Side-chain edits to a nanobody against a Streptococcus tail assembly chaperone

The target is a tail assembly chaperone from Streptococcus, possibly a single domain of it. The site combines helical surfaces with a pair of strands and adjoining loops. All structures and binding outcomes here come from computation rather than experiment.

Target sequence: MQLTINDKTYEVRFGVKFVRAMDEKYRLNSNGVEFGAGLEATAGFLLNQKITTLADYLYYGTITEKPRPSQNDIDDYLDTVEDIEAVFNEVVAELEASNASKLYIAKAKKEILANQA

Starting nanobody (VHH): EVQLVESGGGLVQPGGSLRLSCAASGRTDFIFLMGWFRQAPGKGRELVASIRLLLGSTYYPDSVEGRFTISRDNAKRMVYLQMNSLRAEDTAVYYCAAFRFDPEGPYIEYWGQGTQVTVSS

This is the structural model for those sequences.
């Protein structure tokens, strides 16, 4: 998927580099427990349309771009985009298509449905 | 908020078995990790088992591996700890814990009040 910010186009990719970056951002370190929990901790928030989680997915989804958009660029883009729900839906679709993320997003969807029952 | 209530503690002879239960209630969505911790008198809390709820992977420290098994029942919102081949050094208060991420921080911890396990002949 692509983002256009200030007339520059960026590729959003949910590959292994994205997953690694999310695991570094969302690290548990408490009482001797230490591991990266990126997608498994955040996929439910994304599916419930949490805006700050969308911003993180786009920011780390552009980690392979040179130059790369800043966090502020991503936040400003989301503040002004015409159809925010379309952005959520496109991100979810890209996560479902990527080998690095598709098992996480599929499991997160199942867990949300199970919790509703 | 999330409430955790442990049960199943008690007095058992060395070599015996116990099964601890943790009932989770309240806002339990988005919990990504649950685990069992123990604290013996005068010692810090130590992890004895954890389960990553999305993928189901488990972790055990060497001191309990092969003797303790963590499991879950998502439909009942329950997490269990099966403790076999119990030893005197397993004597402690056992706590259920749950972890979720917070939009303003990396995670929120929820703790039960604990259940006593005493291994004595």
């Amino acid at each position: 998927m692509q983002l256009t910010i200030n007339d520059k186009t960026y590729e959003v990719r949910f590959g292994v580099k994205f997953v690694r970056a999310m695991d570094e951002k969302y690290r548990l370190n408490s009482n001797g427990v230490e591991f990266g929990a990126g997608l498994e901790a955040t996929a439910g928030f994304l599916l419930n349309q949490k805006i700050t989680t969308l911003a993180d997915y786009l920011y780390y989804g552009t980690i392979t771009e040179k130059p790369r958009p800043s966090q502020n660029d991503i936040d400003d883009y989301l503040d002004t985009v015409e159809d925010i729900e379309a952005v959520f839906n496109e991100v979810v679709a890209e996560l479902e298509a990527s080998n690095a993320s598709k098992l996480y997003i599929a499991k997160a969807k199942k867990e949300i449905l199970a919790n509703q029952a | 908020e999330v409430q955790l209530v442990e049960s199943g503690g008690g007095l058992v002879q060395p070599g015996g078995s116990l099964r601890l239960s943790c009932a989770a209630s309240g806002r339990t969505d988005f919990i990504f990790l649950m685990g069992w911790f123990r604290q013996a008198p005068g010692k810090g809390r130590e992890l004895v088992a954890s389960i990553r709820l999305l993928l189901g992977s488990t972790y055990y420290p060497d001191s309990v591996e092969g003797r303790f098994t963590i499991s879950r029942d998502n439909a009942k919102r329950m997490v269990y700890l099966q403790m076999n081949s119990l030893r005197a050094e397993d004597t402690a208060v056992y706590y259920c814990a749950a972890f979720r991420f917070d939009p303003e921080g990396p995670y929120i911890e929820y703790w039960g009040q604990g259940t006593q396990v005493t291994v004595s002949s």

Numbering runs sequentially along each chain, not by an antibody scheme. Residues belong to the binder unless marked as the target's. Each design is made from and compared with the reference, the best design so far.

Design 1. L54G removes a CDR2 leucine that rests against target E40, Y104, K107 and A108. With this edit, the binder is predicted to grip the target worse. Glycine only grazes target E40 and K107, and contacts gained elsewhere apparently cannot replace the leucine's nonpolar packing against the helices.

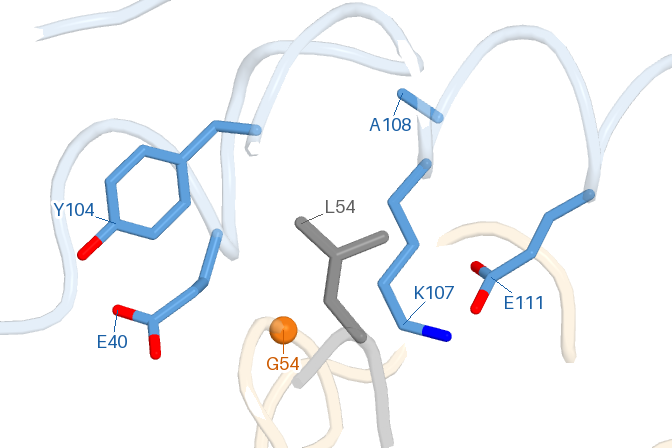
L54G near target E40, Y104, K107 and A108, with the old side chain gray, the new one orange and target residues blue. The close-ups each come from a single predicted structure, whose polar contacts are dashed; a bond that most other predictions lack is treated as absent in the text.

Design 2. R52G removes a CDR2 arginine that lies against target F35 and forms a salt bridge with target E40. The modelled hold on the target is about the same. Glycine scarcely reaches either residue, but the L55 backbone now hydrogen-bonds to target E40, which may compensate. The arginine stays.

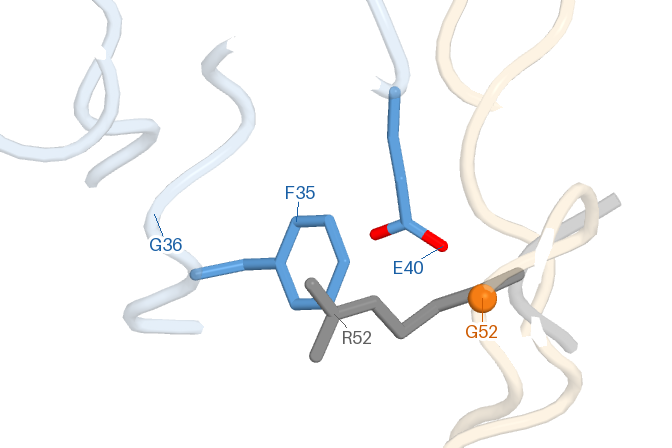
R52G beside target F35, G36 and E40.

Design 3. F30K replaces a CDR1 ring that lies along target G44, F45 and N48. The edit seems not to matter for predicted binding. Lysine keeps only target F45, perhaps through its aliphatic stem, while contacts elsewhere are both gained and lost. The phenylalanine stays.

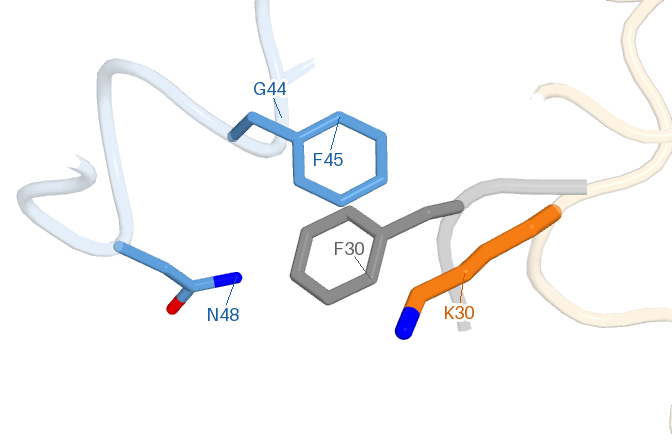
F30K beside target G44, F45 and N48.

Design 4. L55E changes a CDR2 leucine that leans on target Y104 and K107. It greatly weakens predicted binding. The glutamate sits close to target E40, and L54 loses target A108. Charge repulsion and lost nonpolar packing probably both contribute.

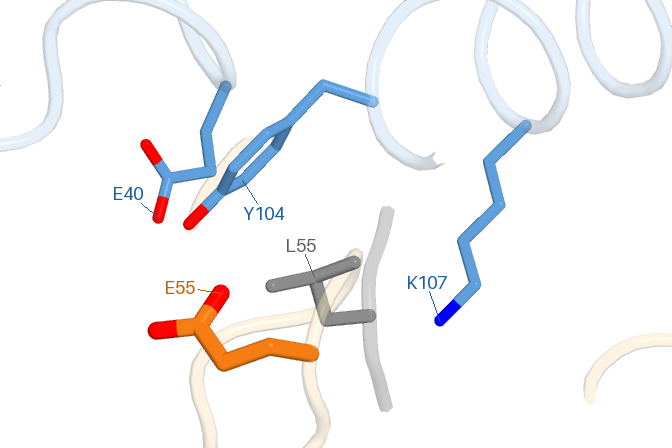
L55E near target E40, Y104 and K107.

Design 5. D29L replaces a CDR1 aspartate that has no steady target contact. The variant is computed to bind more favorably than the reference. Leucine reaches target I112 and N115, and F32 gains target E40. A nonpolar side chain likely suits the isoleucine on this helix better than a carboxylate does. D29L joins the reference.

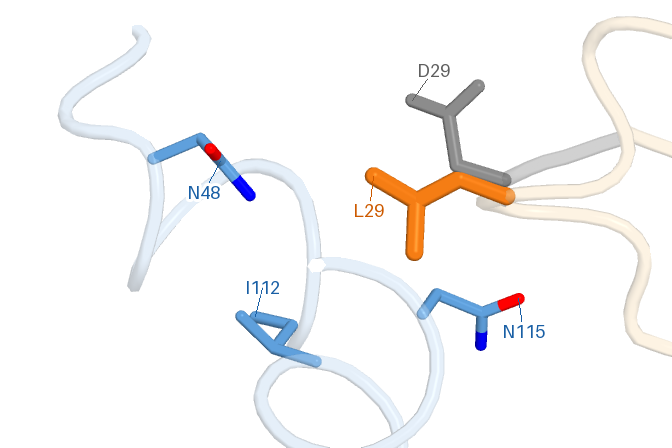
D29L near target N48, I112 and N115.

Design 6. F32E changes a CDR1 phenylalanine nestled among target L28, F35, A37, E40 and A41. Following the edit, the complex shows severely impaired predicted binding. No reliable pose emerges, so new contacts cannot be assigned. A carboxylate is plausibly ill-suited to a mostly nonpolar pocket bordered by an acid.

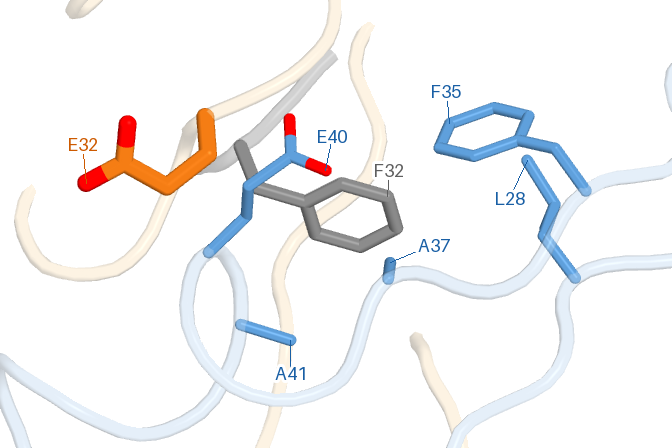
F32E laid onto the earlier design's pose, among target L28, F35, A37, E40 and A41.

Design 7. Y107F removes the hydroxyl from a CDR3 tyrosine that contacts target L28, N29 and S30 and hydrogen-bonds to the target N29 backbone. The binder is expected to grip about as well as before. The ring now meets target Y26, R27 and L28, suggesting that the hydrogen bond is dispensable. The edit is not carried forward.

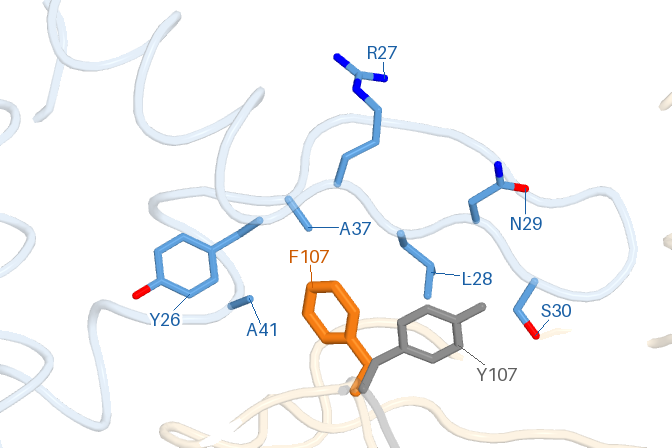
Y107F beside target Y26, R27, L28, N29 and S30.

Design 8. F99L shrinks a CDR3 side chain that presses on target L28. In this variant, the modelled hold is far weaker. Leucine only brushes target L28 and S30, and framework F37 and L47 both lose target V33. The ring may be needed both to reach the strand and to seat neighboring residues.

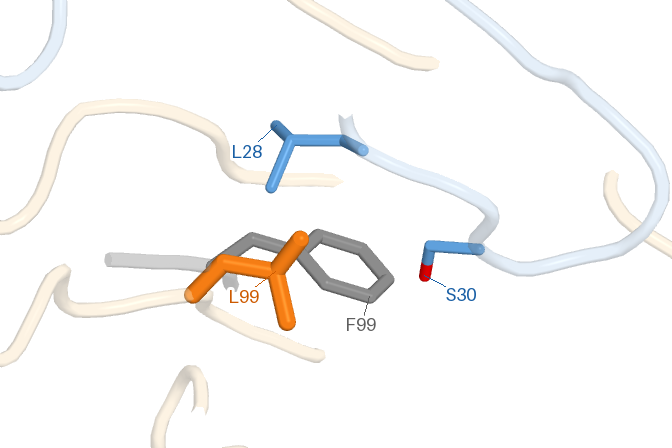
F99L beside target L28 and S30.

Design 9. R52D reverses the charge of the arginine, which in this reference touches target F35, hydrogen-bonds to the target G36 backbone and pairs with target E40. The edit seems to hurt predicted binding badly, and the resulting pose is uncertain. Since glycine is tolerated, repulsion from target E40 is a likelier cause than loss of the salt bridge alone.

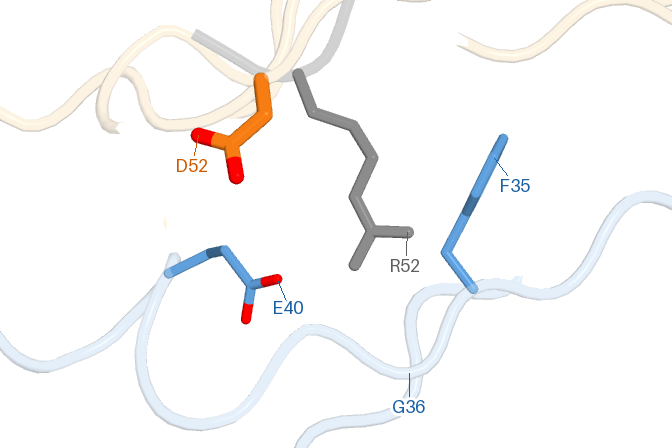
R52D near target F35, G36 and E40.

Design 10. R52K keeps the positive charge at the same position, facing target F35, G36 and E40. It weakens predicted binding. Lysine retains the backbone hydrogen bond and touches target E40, but loses the salt bridge and the target F35 contact. Glycine gives up these interactions at no evident cost, so they do not fully explain the result.

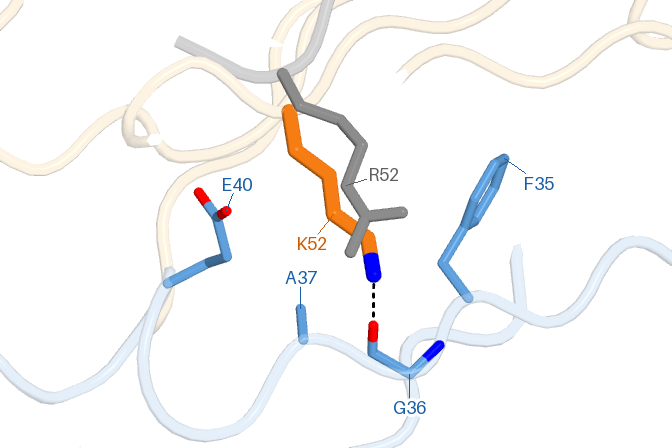
R52K beside target F35, G36, A37 and E40.

Design 11. L33F enlarges a CDR1 leucine that touches target F35. The modelled variant binds more favorably than the reference. Phenylalanine covers target V33 as well as F35, and F99 gains target S30. The larger nonpolar ring probably fills the space against the strand more completely. L33F is carried forward with D29L.

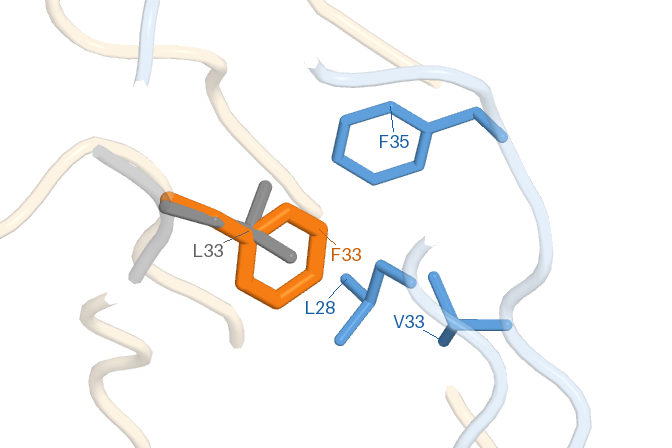
L33F beside target L28, V33 and F35.

Design 12. Y107L replaces the CDR3 tyrosine, which now contacts target L28 and S30 and still hydrogen-bonds to the target N29 backbone. The complex shows improved predicted binding. Leucine touches only target L28, and R52 loses its bond to target G36, so the contacts do not explain the gain. Because phenylalanine makes little difference, a smaller or aliphatic side chain may simply fit better. Y107L enters the reference.

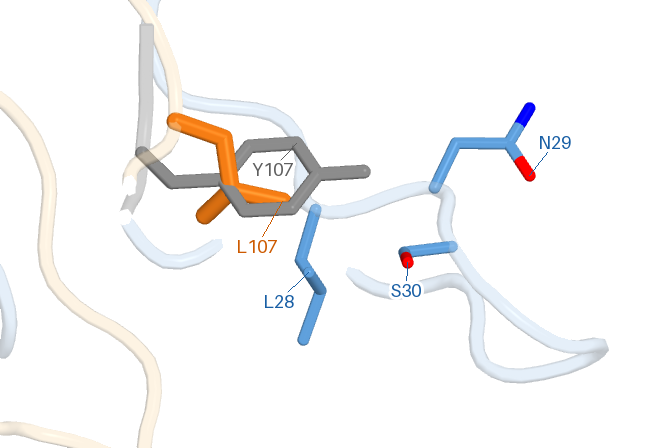
Y107L beside target L28, N29 and S30.

Design 13. L55Y puts an aromatic ring in place of the leucine on target Y104 and K107. The binder is predicted to grip far worse. Tyrosine meets target L103 and Y104 but loses target K107. Taken with L55E, this suggests that the position suits a compact, nonpolar side chain.

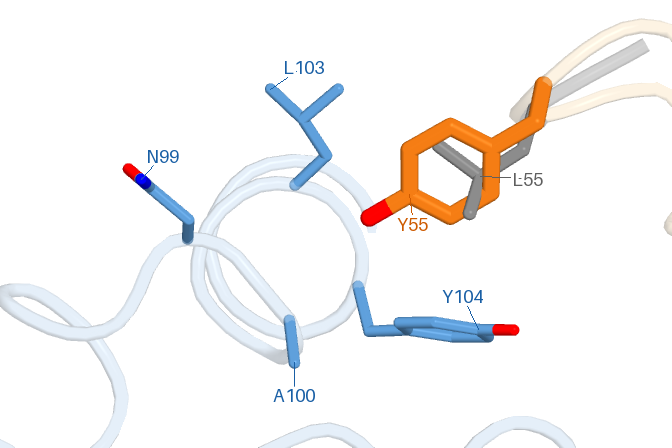
L55Y near target L103 and Y104, with the old binder laid onto the new pose.

Design 14. E104D shortens a CDR3 acid that has no steady target contact. The computed hold is essentially unchanged. Aspartate forms a salt bridge with target K25 and a backbone hydrogen bond to target Y26, but also approaches the negatively charged target D56. These effects may cancel, and the glutamate stays.

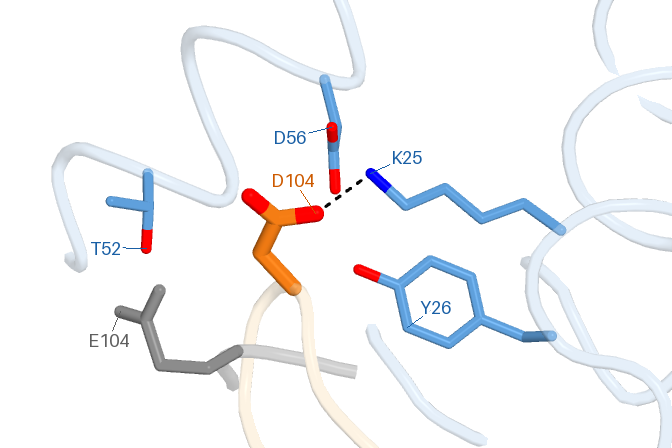
E104D near target K25, Y26, T52 and D56.

Design 15. F101M replaces a CDR3 ring set against target Y26, R27 and A41. The edit seems to hurt predicted binding greatly. Methionine contacts target Y26, L28 and A41, while F33 loses target L28. The contacts change modestly for so large an effect, but a flexible chain may substitute poorly for a flat, rigid ring.

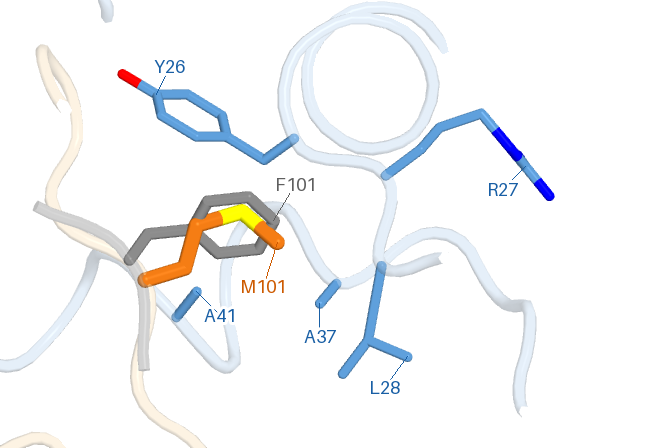
F101M among target Y26, R27, L28 and A41.

Design 16. F33Y adds a hydroxyl to the ring that now covers target L28, V33 and F35. It greatly weakens predicted binding. Tyrosine keeps target F35 and hydrogen-bonds to the target G36 backbone, but the pose shifts and F30 leaves target G44, F45 and N48. The hydroxyl probably cannot be accommodated in the original nonpolar seat.

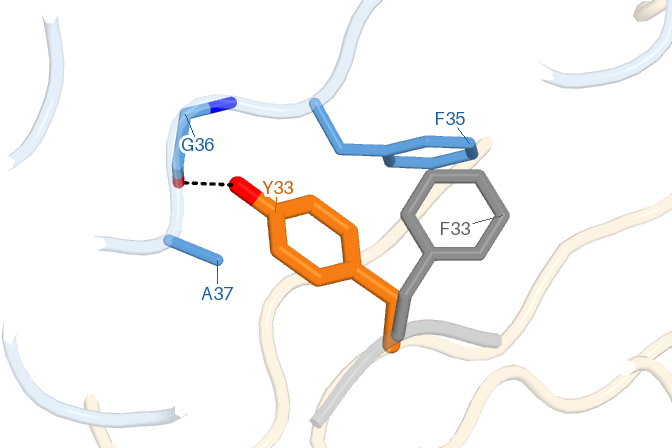
F33Y near target F35, G36 and A37, with the old binder laid onto the new pose.

The best design overall is design 12, D29L+L33F+Y107L. It is predicted to bind far better than the starting nanobody, with a confidently modelled interface.

Final sequence: EVQLVESGGGLVQPGGSLRLSCAASGRTLFIFFMGWFRQAPGKGRELVASIRLLLGSTYYPDSVEGRFTISRDNAKRMVYLQMNSLRAEDTAVYYCAAFRFDPEGPLIEYWGQGTQVTVSS

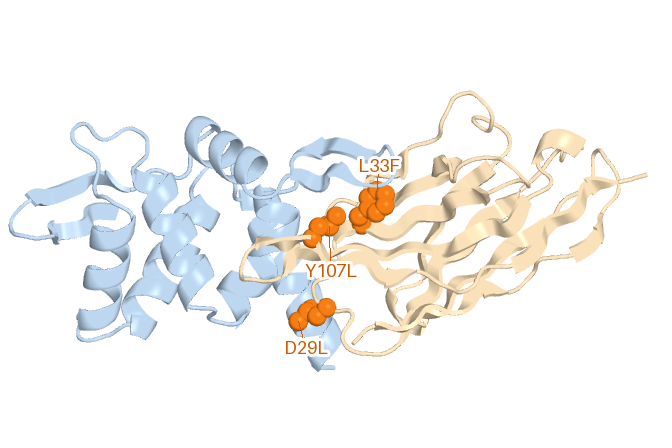
The whole final complex, with the target pale blue, the binder pale orange and the side chains that differ from the start as orange spheres.

The predictions favor a largely nonpolar binding face with closely matched side-chain shapes. Phenylalanines at binder positions 32, 33, 99 and 101 carry the interface around target Y26, L28, V33, F35 and A41, with leucine preferred at binder position 107. Leucines at binder positions 54 and 55 suit the helix bearing target Y104 and K107, and another at 29 extends the interface to target I112. Beside target E40, binder position 52 accepts arginine or glycine but fares worse with lysine. Binder positions 30 and 104 tolerate the edits tried.

The predictions disfavor acids near target E40 (binder positions 32, 52 and 55), tyrosine at 33 or 55, glycine at 54, and loss of the rings at 99 or 101. An added hydrogen bond or salt bridge does not by itself signal better predicted binding at this site.